# A nanobody on the strand edge of a response regulator domain

## The site and its chemistry

The target was a response regulatory domain from Nitrospirota, a member of the family of bacterial signaling proteins whose receiver domains are switched by phosphorylation. The binder was a nanobody. Residues of both were numbered sequentially along the chains shown here.

Target sequence: MKILVVDDNKENLKLLNIIVESGGHITILARDGEEAVETAKREIPDLILMDIRMPKMDGIEAAKILKSEQSTAKIPIIALTAYAMIEEEEKLGKEWFDGYLTKPAGVKDILEVIDEITQQKGERYDTTD

Starting nanobody: QVQLVESGGGLVQAGGSLRLSCAASGFTLAGSYVHWYRQAPGKEREWVAAIDSGGGETHYADSVKGRFTISRDNAKNTVYLQMNSLKPEDTAVYYCNVEKPVSTGFFLGYWGQGTQVTVSA

A model of the two together, with the target as the first chain:
């Protein structure tokens, strides 16, 4: 799959890139919400992994834009979040995300997200099987 | 396959009460985080209330605090929203949202179809 990873921290992006590619996927990187929106519209990734807290345009605003446009609205967006679920969910604007993964997240956690989304995409195609 | 069915909506006079239900099938609600949202015509969907997975901690939007109560009955696999002292401003479609745990720290979100609540003056 082609996976857009969005994080404002350069070292986090480097680590996530290594993890995603270790699973046999193609990684696309963005460092803020504005870049994420522009990149997703151009590249049409299969999945977006997006950190919520970013400068300029945060991940909630970016997800809202992407879900509001027909060309990108169907792309799964998984939020990466550090907060306790109840309080962070109140502020996440979660209607714009298909799910989320709490930090800290390791290699296994990231690859499980990718594998689950891959299965759901395959199940949609195989409903006539 | 997860299915969420909201029920209990209807027409009620201001000052009245309704109890909404969100019944889950295809998984056990115990361990899941559950929220109620609402959307009035021409407005964005807004968060109303939440109940956590672990201890029944509850949270409310300021606009409904003291009037609405979220609760869960794990034996019936159902979450409730008790709405008291209803106001015309509470008129909306109410949606149940469940965060289903897939693995440690990973959750997928599911939405019900919604139930209409109409509060007349």

The chemical problem was one of mixed surfaces. The target offered the exposed edge of a β-strand (Y100, L101, T102), whose backbone could pair with a binder loop. On one side lay a helix rich in acid (E87, E89, E90, E95) with a single lysine, K94, among the glutamates. On the other lay a second helix, where V113 sat between E112 and E116. A binder therefore had to satisfy a strand edge, small greasy patches and a good deal of negative charge at once.

The starting nanobody met the site mainly with its CDR3. The backbones of its G105, F107 and G109 paired with the target's T102, Y100 and D98. Its F106, V102 and L108 leaned on the second helix, while its N97 and E99 reached K94. From the framework, R45 and W111 lay against E95.

Every structure and every binding effect described here was computed, not measured. Each mutant carried one replacement and was compared with the baseline, meaning the best design up to that point.

## The second helix and the CDR2 loop

The first mutant was S103Y. In the baseline, the binder's S103, in CDR3, made a hydrogen bond to the target's E112. For S103Y against the baseline, the predicted binding advantage lay with the baseline, which was kept. The model did not place Y103 reliably, so its contacts are unknown. Tyrosine is much larger than serine, and the likely difficulty was fitting that bulk where a small polar group had served.

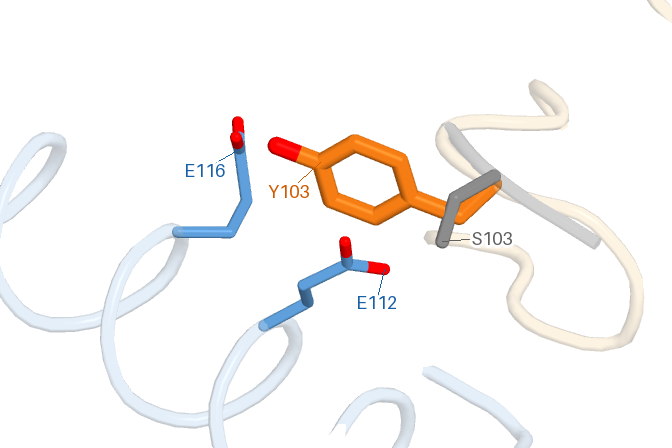
Close-up of S103Y, with the old side chain in gray, the new one in orange and the target's E112 and E116 in blue. Here and below, any dashes link polar atoms that lie close in one sampled model; the text counts only contacts that most of the models share.

The next mutant, S103D, changed the same serine, and so the same hydrogen bond to E112, but with a side chain closer to serine's size. The S103D substitution was predicted to reduce affinity for the target, and the baseline stayed. No trustworthy position emerged for D103. Aspartate is negatively charged, and repulsion from E112 is a plausible cause.

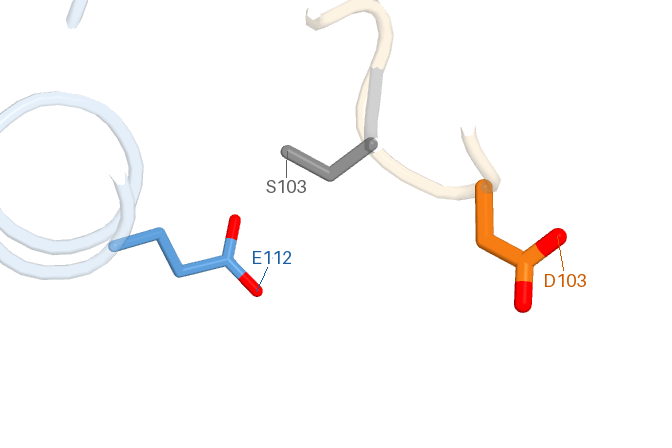
Close-up of S103D, laid onto the earlier design's pose, with the target's E112.

Attention then moved to CDR2 with D52M. The binder's D52 had no steady contact with the target. The D52M mutation was predicted to compromise affinity, and D52 was retained. The placement of M52 was too uncertain to interpret. Since the old residue held nothing on the target, the contacts do not explain this loss.

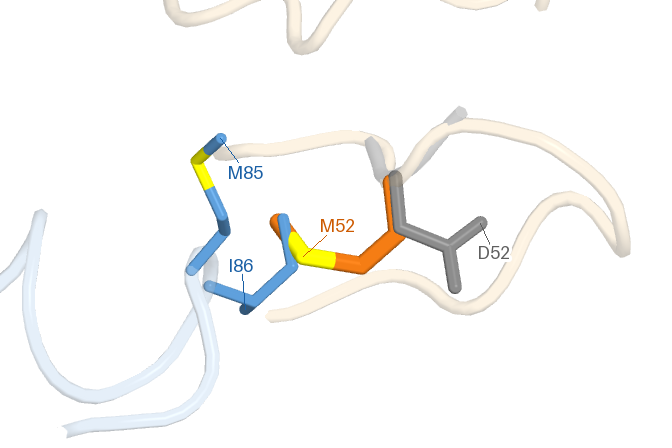
Close-up of D52M, laid onto the earlier design's pose, with the target's M85 and I86.

## The CDR3 tip along the strand edge

F107L tested one of the two neighboring phenylalanines in CDR3. The binder's F107 packed its ring on the target's M85, while its backbone paired with that of Y100. Relative to the baseline, F107L was predicted to bind worse, so F107 remained. The contacts of L107 could not be read with confidence. Leucine is also hydrophobic, but it is smaller and has no aromatic ring, so lost contact area is a reasonable suspicion.

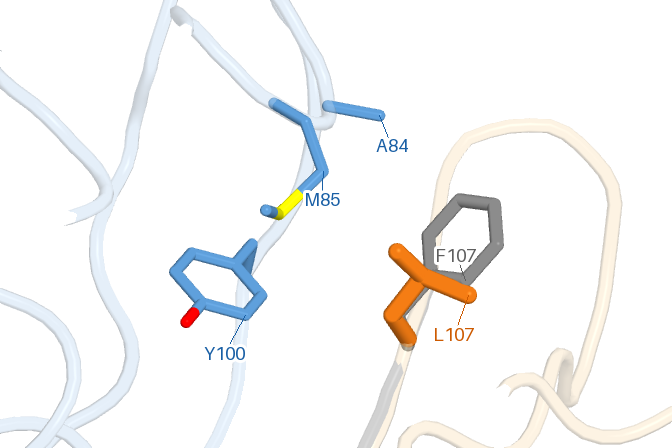
Close-up of F107L, with the target's A84, M85 and Y100.

F106Y changed the other ring. The binder's F106 packed on V113 and E116 of the second helix. It seemed that F106Y, placed in the baseline, was unfavorable to predicted binding, and the baseline was unchanged. The model left the pose of Y106 unsettled. Tyrosine keeps the ring but adds a polar hydroxyl, which may have sat poorly against a partly greasy surface.

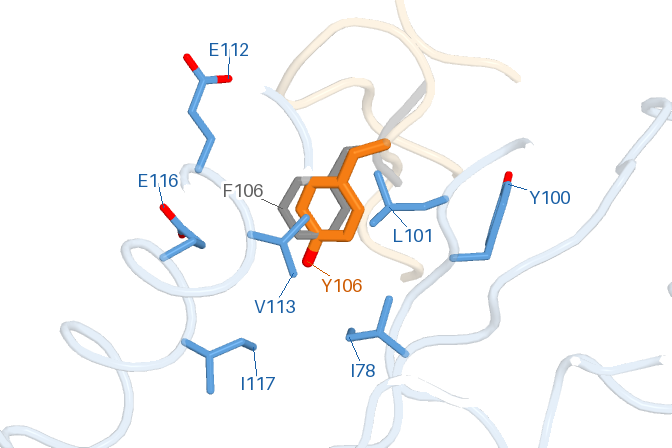
Close-up of F106Y, with the target's I78, Y100, L101, E112, V113, E116 and I117.

G105N gave a side chain to a residue that had none. The binder's G105 met the target's T102 through backbone hydrogen bonds alone. For G105N against the baseline, the predicted binding advantage lay with the mutant, and N105 entered the baseline. The backbone bonds to T102 remained, and the new side chain added hydrogen bonds to the backbone of T102 and P104. Nearby, the binder's F106 gained packing on I78, while E99 lost its packing on K94 and V102 its packing on E116. The likeliest reason for the gain is that asparagine's polar amide matched the exposed backbone there.

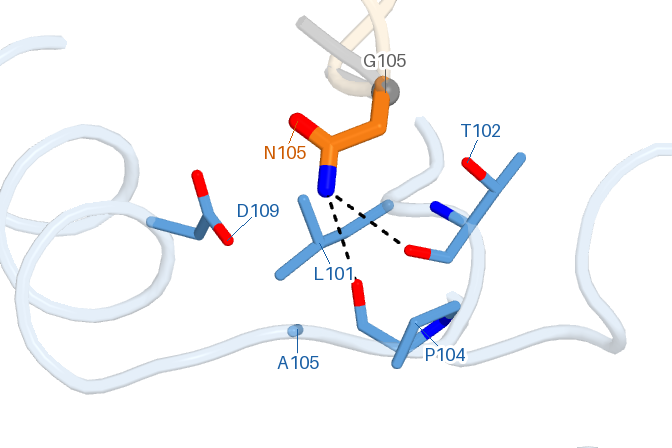
Close-up of G105N, with the target's L101, T102, P104, A105 and D109.

L108K came next, in the same loop. The binder's L108 packed on the target's E116. The L108K substitution was predicted to reduce affinity by a large margin, and L108 stayed. K108 had no dependable placement. On charge alone, a lysine beside a glutamate might look attractive, so attraction to E116 evidently did not decide the matter. Loss of leucine's hydrophobic surface is one possible reason.

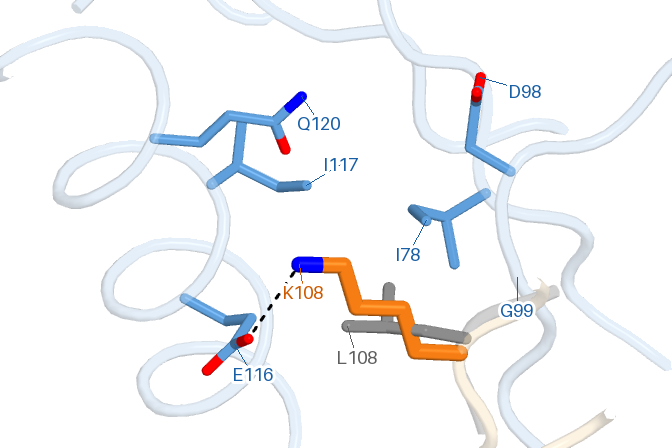
Close-up of L108K, with the target's I78, D98, G99, E116, I117 and Q120.

N105D returned to the residue that had just joined the baseline. The binder's N105 held T102 through its backbone and reached the backbone of T102 and P104 with its side chain. The N105D mutation was predicted to compromise affinity severely, and N105 was kept. D105 could not be positioned with confidence. The two side chains are nearly the same size, so the probable culprit is the negative charge, with the target's D109 close by.

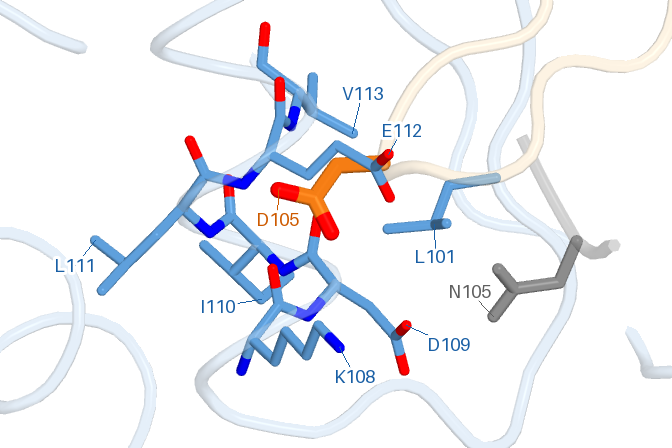
Close-up of N105D, laid onto the earlier design's pose, with the target's L101, K108, D109, I110, L111, E112 and V113.

G109A made the smallest possible addition of side chain, further along CDR3. The binder's G109 touched the target only through a backbone pairing with D98. Relative to the baseline, G109A was predicted to bind about the same, and glycine was retained. A109 kept the pairing and added a little packing on D98. A single methyl group probably offered too little new surface to matter.

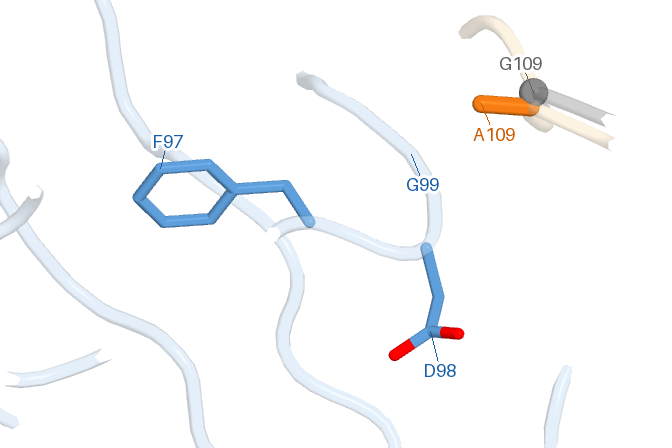
Close-up of G109A, with the target's F97, D98 and G99.

## Around K94 and the D98 loop

E99D shortened an acidic side chain by one carbon. In the baseline, the binder's E99 formed a salt bridge with the target's K94 and packed on Y100. It seemed that E99D, placed in the baseline, was favorable to predicted binding, and D99 was carried forward. The salt bridge to K94 survived, while the packing moved from Y100 to M85. Elsewhere the binder's H35 came to rest on E89, and its R45 and E44 formed salt bridges with E95 and K64. Perhaps the shorter acid fitted better while still answering the lysine, though the shifts elsewhere may have contributed.

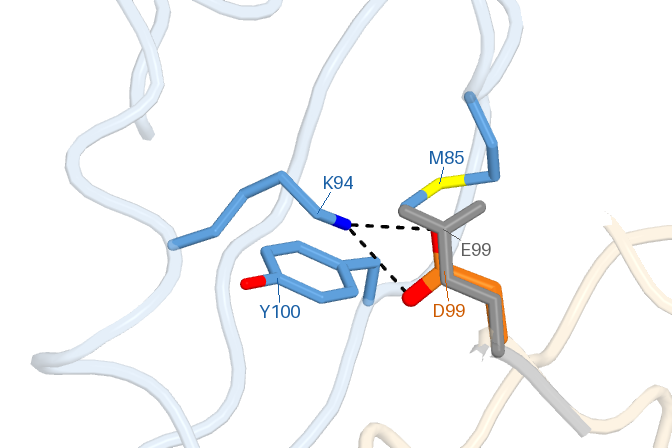
Close-up of E99D, with the target's M85, K94 and Y100.

V102H put a polar ring in place of a small hydrophobic side chain. The binder's V102 packed on the target's E116. For V102H against the baseline, the predicted binding advantage lay heavily with the baseline, which stood. Where H102 would sit remained unclear. Histidine is larger and more polar than valine, and either difference could have disturbed this contact.

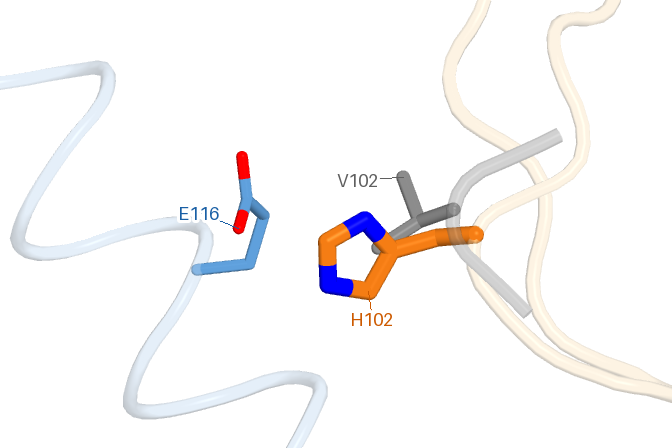
Close-up of V102H, with the target's E116.

G109L revisited the glycine with a much larger hydrophobic group. As before, the binder's G109 offered only its backbone pairing with D98. The G109L substitution was predicted to enhance affinity, and L109 became part of the baseline. The pairing persisted, and the new side chain packed across K94, F97, D98, G99 and Y100. The binder's H35, S103 and N105 also gained hydrogen bonds to K94, E112 and D109, though H35 and W47 lost packing on E89, and E44 lost its salt bridge with K64. Extra buried hydrophobic surface is the likely reason, and it fits the earlier tie with alanine, which added very little.

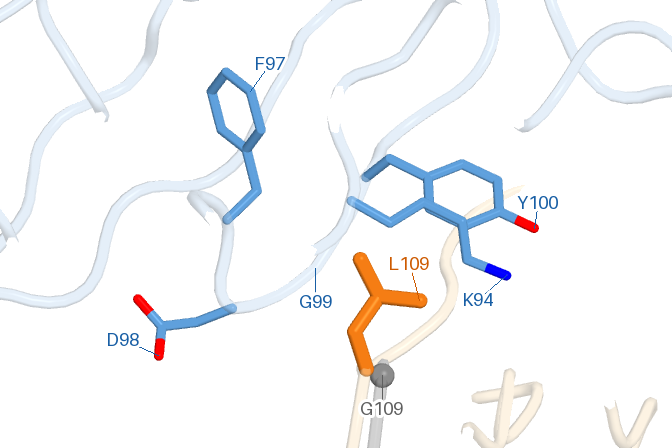
Close-up of G109L, with the target's K94, F97, D98, G99 and Y100.

## Loop positions near and away from the contact

P101K replaced a CDR3 proline that had no steady contact with the target. The P101K mutation was predicted to spare affinity, and P101 was kept. K101 found no steady partner either. Small exchanges occurred elsewhere: the binder's E44 regained its salt bridge with K64, while N105 shifted its side-chain bond from the backbone of T102 to that of P104 and lost packing on L101. With no direct contact before or after, a tie is unsurprising.

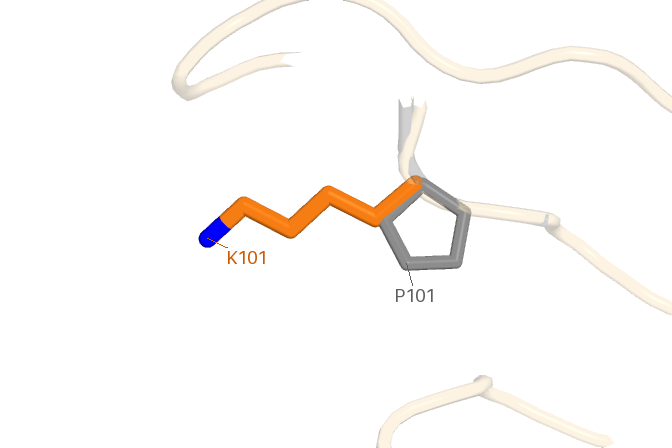
Close-up of P101K, where no target residue is close enough to be drawn.

S53G trimmed a CDR2 serine that likewise lacked a steady contact with the target. Relative to the baseline, S53G was predicted to bind about the same, and S53 remained. G53 made no steady contact, so the interface had little to lose.

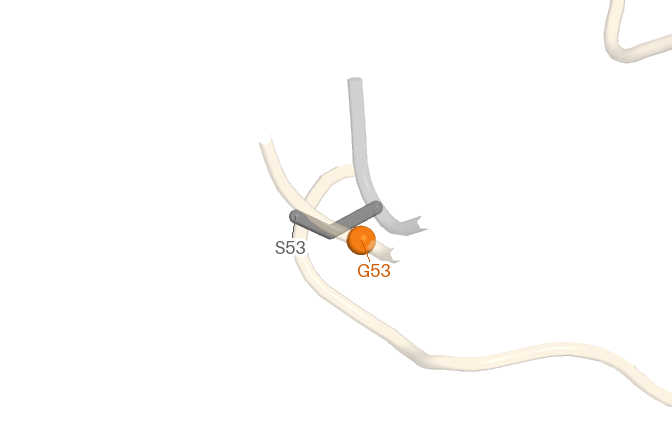
Close-up of S53G, where no target residue is close enough to be drawn.

D99L exchanged the acid facing K94 for a hydrophobic side chain. The binder's D99 made a salt bridge with K94, and it hydrogen-bonded to and packed on Y100, although it also sat near the like charge of E89. It seemed that D99L, placed in the baseline, was strongly unfavorable to predicted binding, and D99 was retained. L99 packed on I86, as did the binder's F107, and Y110 gained a hydrogen bond to Q120. Those gains did not make up for what was lost, probably above all the charge pairing with K94.

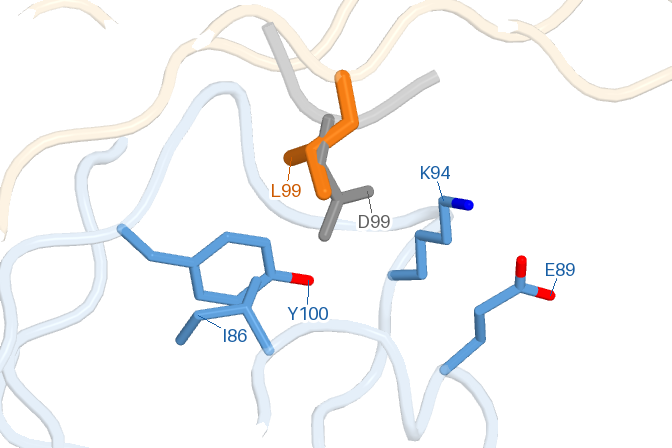
Close-up of D99L, with the target's I86, E89, K94 and Y100.

A30I enlarged a CDR1 alanine that had no steady contact with the target. For A30I against the baseline, predicted binding was a tie, and A30 stayed. I30 touched nothing steadily, so its added hydrophobic surface apparently found no use.

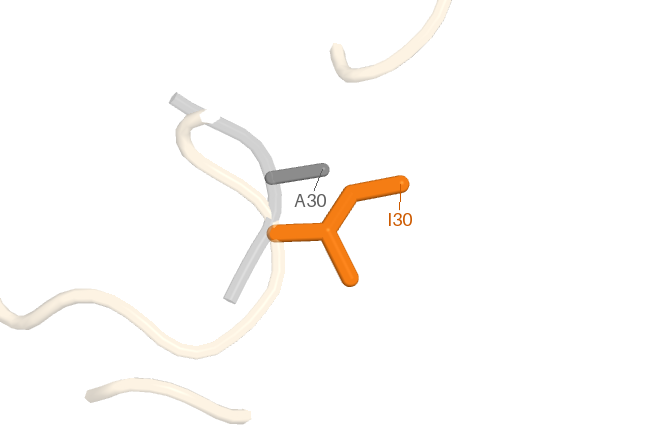
Close-up of A30I, where no target residue is close enough to be drawn.

## The best design

The best design was the starting nanobody with G105N, E99D and G109L. Together these were predicted to bind far better than the start, although the modelled interface deserved only moderate confidence.

Final nanobody: QVQLVESGGGLVQAGGSLRLSCAASGFTLAGSYVHWYRQAPGKEREWVAAIDSGGGETHYADSVKGRFTISRDNAKNTVYLQMNSLKPEDTAVYYCNVDKPVSTNFFLLYWGQGTQVTVSA

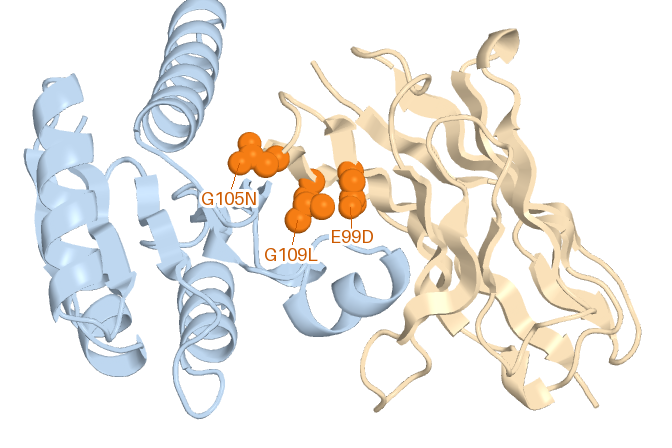
The whole final complex, with the target in pale blue, the binder in pale orange and the side chains that differ from the start as orange spheres.

## What this target wants from a binder

The predictions favored a CDR3 that runs along the target's strand edge, with the backbones of binder residues 105, 107 and 109 pairing with T102, Y100 and D98. At 105, a neutral polar side chain was favored: asparagine surpassed glycine, while aspartate was much worse. At 109, a sizeable hydrophobic group such as leucine was favored, since alanine gained nothing.

At 99, the predictions favored a short acid facing K94. Glutamate was serviceable, aspartate better and leucine far worse. At 103, small, uncharged serine outdid both tyrosine and aspartate beside E112.

The hydrophobic side chains at 102, 106, 107 and 108 are best left alone on this evidence, though each was tested with only one replacement. Histidine at 102 and lysine at 108 were especially costly, a warning against choosing a side chain only because a glutamate is near. D52 also seems worth keeping, for reasons the contacts do not show.

Above all, the predictions advise against adding negative charge near E112 or D109, and against removing it opposite K94. The changes tried at 30, 53 and 101, where the binder had no steady contact, made little difference.